# Editing a minibinder against a hemerythrin-like protein

The target was a hemerythrin-like domain-containing protein from Sphingomonadaceae: MDLDELRRQHAAIGLTARALEQAVSETYQPDGVARLRWQLARQLMTHVAFEDRIFYPTLKRSAEARTRDRATMLERELGALGDRFKAYMTDWSDARIRREWPAFCAETRPILNMLMDRIGQEDRLFDTLAHDRTIRHGTTARSA

The starting design was a 64-residue minibinder: MKKKKRKLDLDKLFSSDFGVFEEIIEKLVDEFLEEKKKKGEEPDLSEFTGDDLDEQMIDYLKSR

Structure prediction before any mutation:
Amino acid sequence: MDLDELRRQHAAIGLTARALEQAVSETYQPDGVARLRWQLARQLMTHVAFEDRIFYPTLKRSAEARTRDRATMLERELGALGDRFKAYMTDWSDARIRREWPAFCAETRPILNMLMDRIGQEDRLFDTLAHDRTIRHGTTARSA
Amino acid sequence: MKKKKRKLDLDKLFSSDFGVFEEIIEKLVDEFLEEKKKKGEEPDLSEFTGDDLDEQMIDYLKSR
């Protein structure tokens, strides 16, 4: 499992999310909003697809029950996030964005905050997994 | 000049069904992972880039 590549995907999503956040801070719609939205959609859906097929199945096979339980919970939360993002993309056509720019900005900011918070949670989980692997190699078999 | 002026707008293509967009992404990811498995290679996720993804999605739609 390549945690470094998943981190690179988080960084790419973060860059696109920040660019979109800057765009929606403008009083009037700037050029490139649709491109940023669909770039974010591609990056996020690709990332979720890899997590669903590789990352979360691997964690759900962990020998440690706490890791399996956390993976199940986080996977469920990811599904809910994906559903909310899909509804957001479906609700906002280019025509509606032009018509209702302030409302689009107001709805976009919480979506971006939600994505960034999730990425942060997953980055911290990746840190824990890398640390636990190091500990298991160095100090196995600690009996009470 | 410019490479391609008639670039399809994904919003127009998928505006009424983001689920089709997601389904295509999932199928492209599955094909990528299966190809790596057949070659006995670990998947390098950086090879699955967004630069050509629009064209791959269009090609997938045409092949159906």

The site lay mostly on target helices. A hydrophobic stretch ran from W38 through A41 and M45 to F50, bordered by the positive charges of R42, R53 and K86. The binder laid its first helix along this stretch, with loops and a second helix adding contacts.

Every structure described here, like every gain, loss or tie in binding, was estimated by computation rather than measured.

## Round 1: E26R

Binder E26, in the first helix, rested against target R53, and this edit reversed its charge. The predicted interaction with the target benefited, and E26R was kept.

The arginine formed a salt bridge with target D52 while still lying against the like-charged R53. Binder I25 gained contact with target T46, and binder D11 left target W38. The new bridge may have helped, or it may have been enough to remove a negative charge near D52.

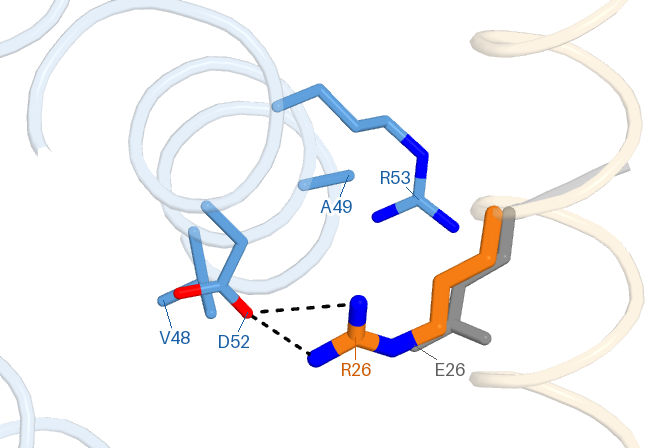
E26R beside target V48, A49, D52 and R53, with the old side chain gray, the new one orange and target residues blue. Throughout, dashed lines are the polar contacts of just the one model drawn; the text follows the consensus of the predictions, so the two can differ.

## Round 2: L53V

Binder L53, in the second helix, leaned on target R42 and was shortened to valine. Versus the best design so far, the variant was predicted to be a far stronger binder, and the edit was carried forward.

Valine still touched R42. Elsewhere, binder L10 and L13 met target R35 and W38 respectively, while binder D11 and F21 lost target D94 and M45. The binder may have settled differently, but the local contact did not explain so large a gain.

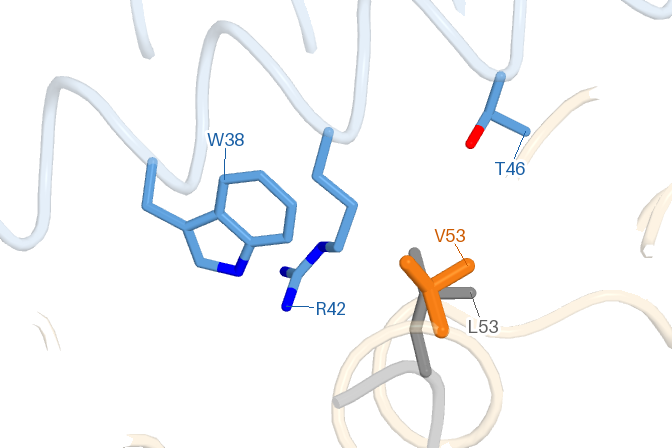
L53V with target W38, R42 and T46.

## Round 3: F32G

Binder F32, in the first helix, lay against target F50, and glycine removed its side chain entirely. Following F32G, the target was expected to be bound far worse, so phenylalanine stayed.

The variant could not be placed reliably on the target, leaving no contacts to interpret. Losing the aromatic packing probably hurt, and the flexibility of glycine may also have destabilized the helix.

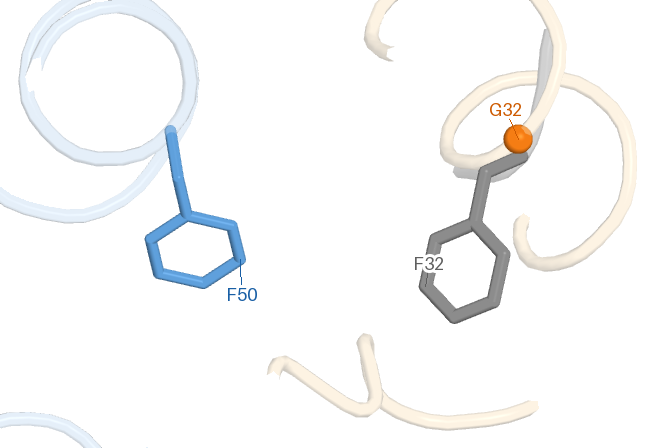
F32G with target F50.

## Round 4: D54S

Binder D54, in the second helix, made a salt bridge with target R42 and a hydrogen bond to target W38. The sequence with serine here bound much more loosely in the prediction and was dropped.

Serine found no lasting partner, and binder L10 and L13 lost their respective contacts with target R35 and W38. The carboxylate seemed to be an anchor that a short, neutral side chain could not replace.

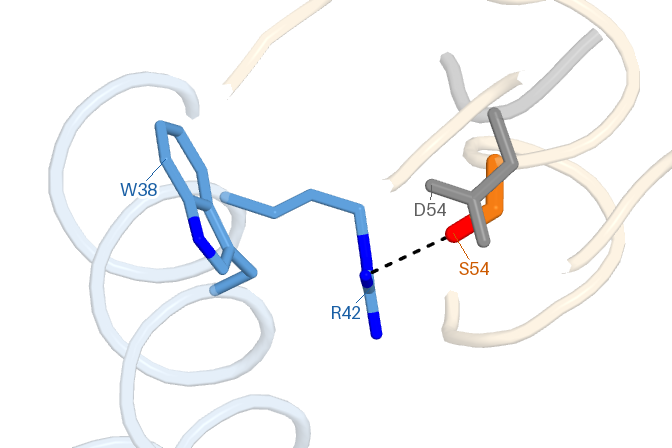
D54S with target W38 and R42.

## Round 5: F14D

Binder F14, a loop residue nestled against target A34, R37 and W38, became aspartate. The modelled interaction improved, and F14D joined E26R and L53V.

Aspartate lay instead against target S93 and D94, hydrogen bonding to the backbone of D94 despite their like charges. Farther away, binder L45 gained packing and a backbone hydrogen bond with target D2. Either the new contacts or the removal of the bulky ring could have accounted for the gain.

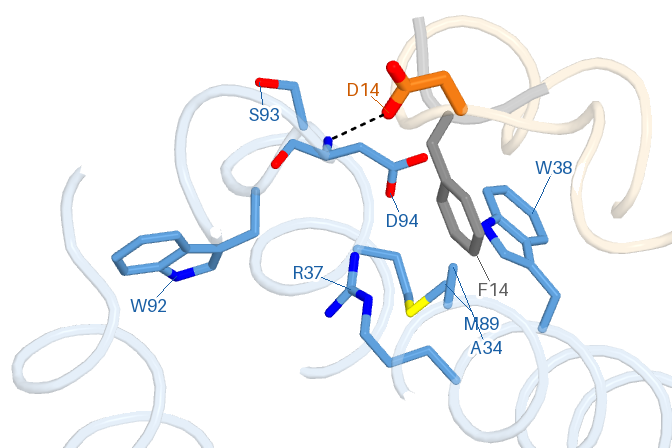
F14D with target A34, R37, W38, M89, W92, S93 and D94.

## Round 6: D30E

Binder D30, in the first helix, formed a salt bridge with target R53 and was lengthened to glutamate. The variant was predicted to be about as good a binder as the best design so far, and was not adopted.

Glutamate kept both the bridge and the packing against R53, while binder D14 lost its packing against target D94. The flexible arginine could apparently accommodate either length of acid.

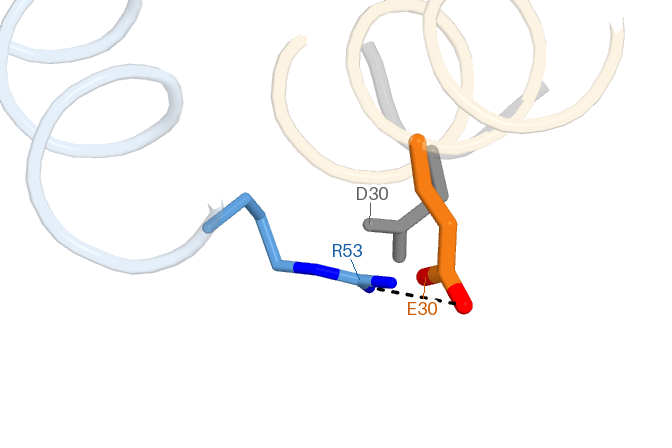
D30E with target R53.

## Round 7: F21L

Binder F21, in the first helix, sat among target W38, A41 and R42. After the change to leucine, the target was expected to be bound about equally well, so F21 remained.

Leucine held W38 and R42 but lost A41, and binder I25 picked up target R42. A smaller hydrophobic side chain seemed sufficient.

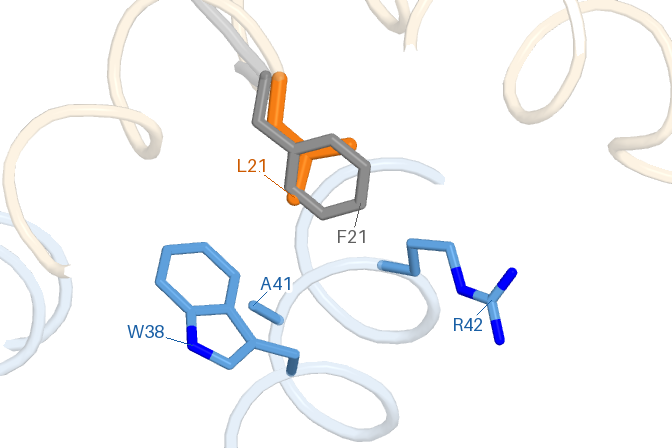
F21L with target W38, A41 and R42.

## Round 8: L45Y

Binder L45, in a loop, touched target D2, E5, L6 and F50, with a backbone hydrogen bond to D2. The sequence containing tyrosine bound with essentially unchanged predicted tightness and was set aside.

Tyrosine touched the same residues but lost the hydrogen bond. This spot appeared to have room for a ring without rewarding it.

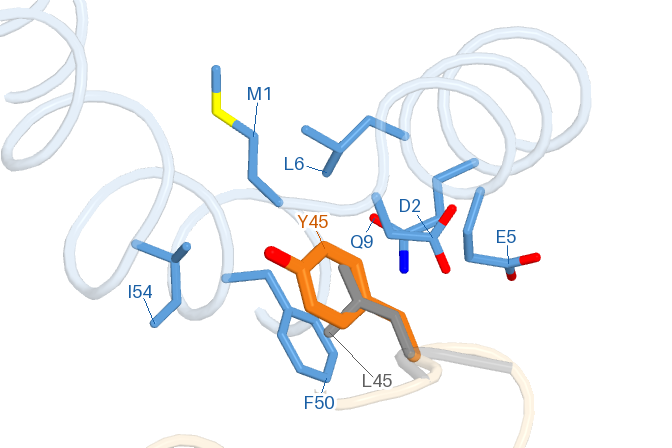
L45Y with target M1, D2, E5, L6, Q9, F50 and I54.

## Round 9: V53F

Binder V53, which by now only grazed target R42, was enlarged to phenylalanine. The computed interaction was largely unaffected, and valine stayed.

The ring packed more fully against R42, to no evident benefit. Since so large a residue matched valine, the earlier gain over leucine was unlikely to be a simple matter of size.

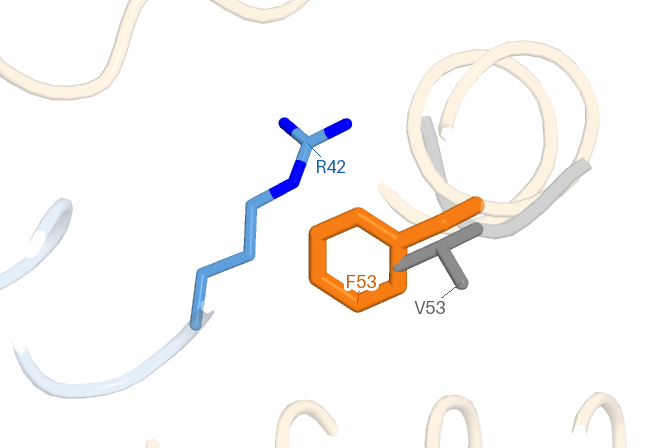
V53F with target R42.

## Round 10: D14R

Binder D14 lay against target S93 and D94, bonded to the latter's backbone, and arginine reversed its charge. Versus the best design so far, this was predicted to be a comparable binder, and it was not kept.

Arginine gave up those contacts and merely brushed target W38. That suggested the gain in round 5 owed more to removing phenylalanine than to the hydrogen bond.

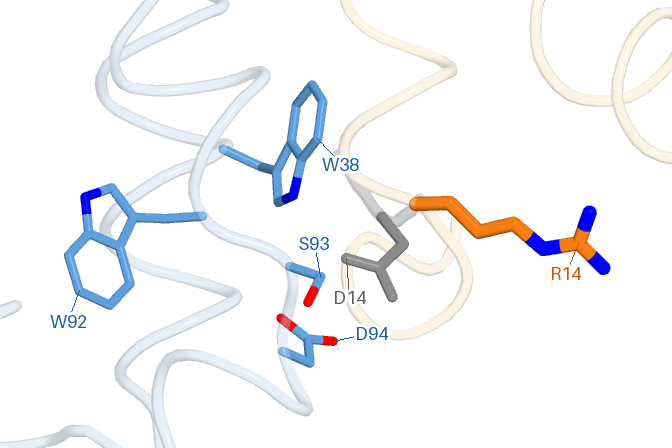
D14R with target W38, W92, S93 and D94.

## Round 11: D14T

The same binder aspartate, with its contacts to target S93 and D94, became a neutral threonine. Following D14T, the target was expected to be held about as well as before, and D14 was retained.

Threonine also lost those contacts and only skimmed target W38. Acidic, basic and neutral polar residues had fared alike, so charge seemed to matter little here.

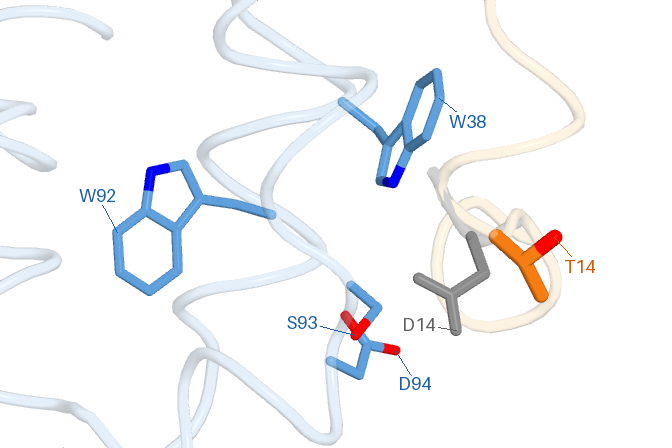
D14T with target W38, W92, S93 and D94.

## Round 12: F18M

Binder F18, in the first helix, was surrounded by target W38, A41, M45, F85, K86, M89 and T90. The sequence carrying methionine was modelled as binding about as tightly, and was not taken forward.

Methionine kept W38, A41, M45 and M89. Binder E22 packed against target K86, binder R26 came near that like charge, and binder D14 lost its hold on target S93 and D94. Covering the hydrophobic core of this patch may have been enough.

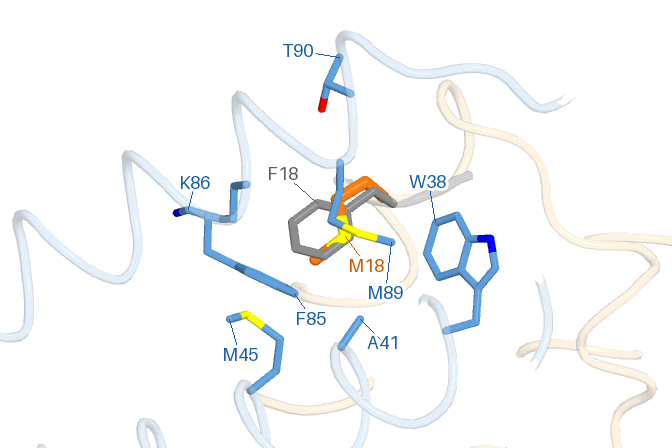
F18M with target W38, A41, M45, F85, K86, M89 and T90.

## Round 13: R26Q

Binder R26, at this stage making only glancing contact with target R53, became glutamine. The predicted interaction neither benefited nor suffered appreciably, so arginine stayed.

Glutamine touched R53 just as lightly. With a neutral residue serving equally, the gain in round 1 probably came from losing glutamate rather than from bridging to target D52.

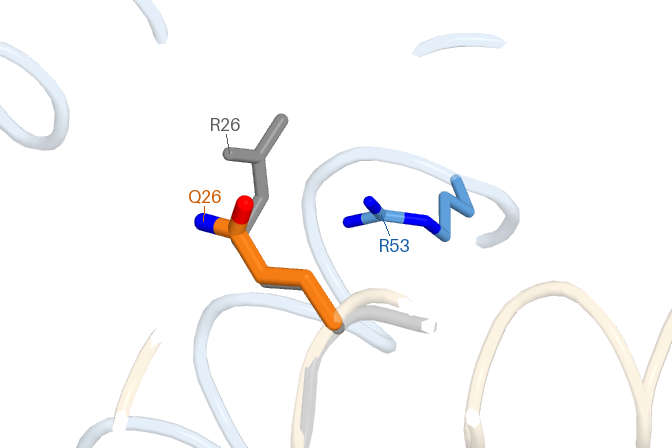
R26Q with target R53.

## Round 14: S15D

Binder S15, in the first helix, rested on target T90 and S93 and was replaced by aspartate. The variant was computed to be roughly the equal of the best design so far, and serine was kept.

Aspartate had the same partners. Binder F21 traded target A41 for M45, and binder D14 stopped packing against target D94. The added charge formed no salt bridge, which may be why it brought nothing.

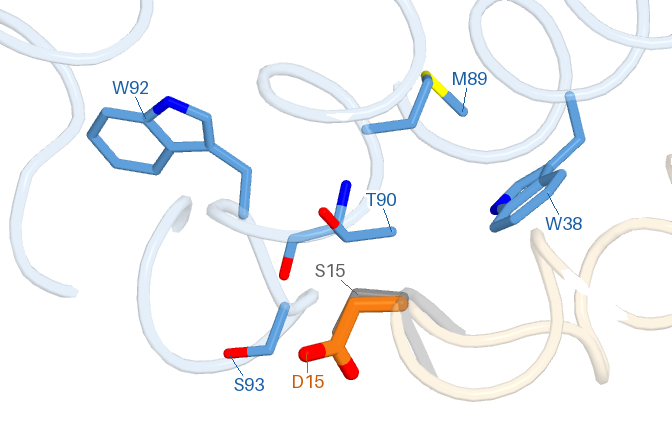
S15D with target W38, M89, T90, W92 and S93.

## Round 15: L10E

Binder L10, in a loop, lay across target R35, W38 and Q39. With glutamate in its place, the target was expected to be bound much as before, and the edit was left out.

Glutamate kept R35 and W38 but not Q39. Binder D11 lost its salt bridge to target R35, and binder D14 lost target S93 and the hydrogen bond to target D94. These loop contacts seemed to contribute little.

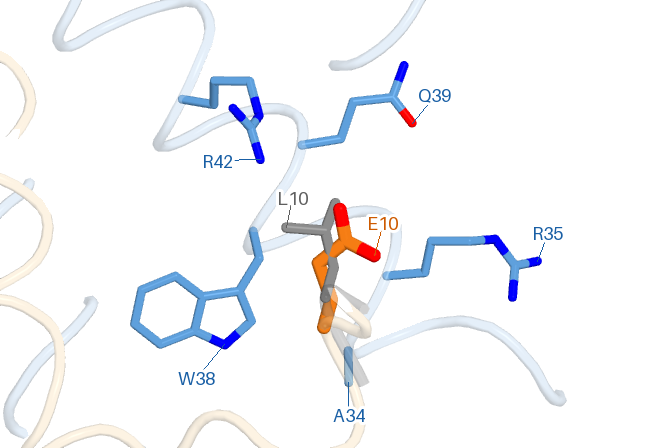
L10E with target A34, R35, W38, Q39 and R42.

## Round 16: V53I

Binder V53, in marginal contact with target R42, was extended to isoleucine. The resulting sequence bound with about the same predicted tightness, so valine remained.

Isoleucine just reached target T46 instead. The contacts did not explain why valine, phenylalanine and isoleucine fared alike when valine had so outdone leucine.

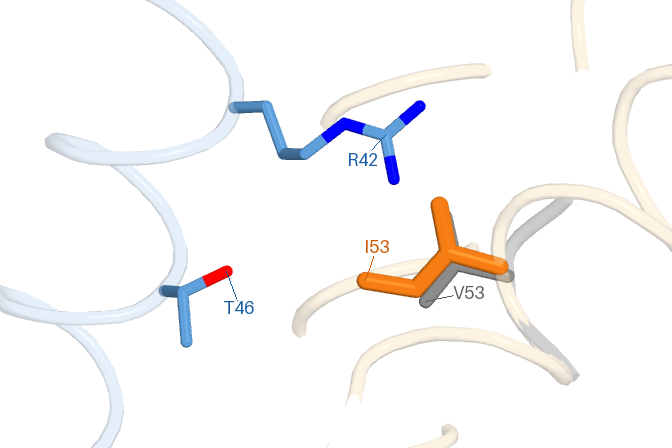
V53I with target R42 and T46.

## The resulting design: E26R+L53V+F14D

The best design overall, predicted to bind far better than the start, was: MKKKKRKLDLDKLDSSDFGVFEEIIRKLVDEFLEEKKKKGEEPDLSEFTGDDVDEQMIDYLKSR

Its interface was modelled with confidence.

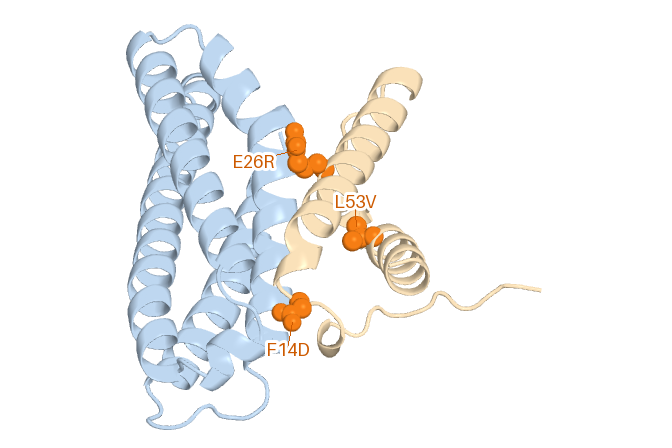
The whole final complex, with the target pale blue, the binder pale orange and the side chains of E26R+L53V+F14D as orange spheres.

## What this target wants from a binder

The predictions favored a hydrophobic helical face flanked by acids. Binder F18, F21 and I25 covered the target from W38 to T46, while binder V29, F32, L33, L45 and F48 gathered around target F50. Methionine served at binder position 18, leucine at 21 and tyrosine at 45.

The clearest predicted needs were an acid at binder position 54, facing target R42, and a substantial side chain such as phenylalanine at 32, although each rested on a single substitution. Binder E22 paired with target K86, and either acid at binder position 30 paired with target R53.

Elsewhere on the binder, the predictions favored a polar residue at 14, arginine or glutamine at 26, and valine, isoleucine or phenylalanine at 53. They argued against phenylalanine at 14, glutamate at 26, glycine at 32, leucine at 53 and serine at 54.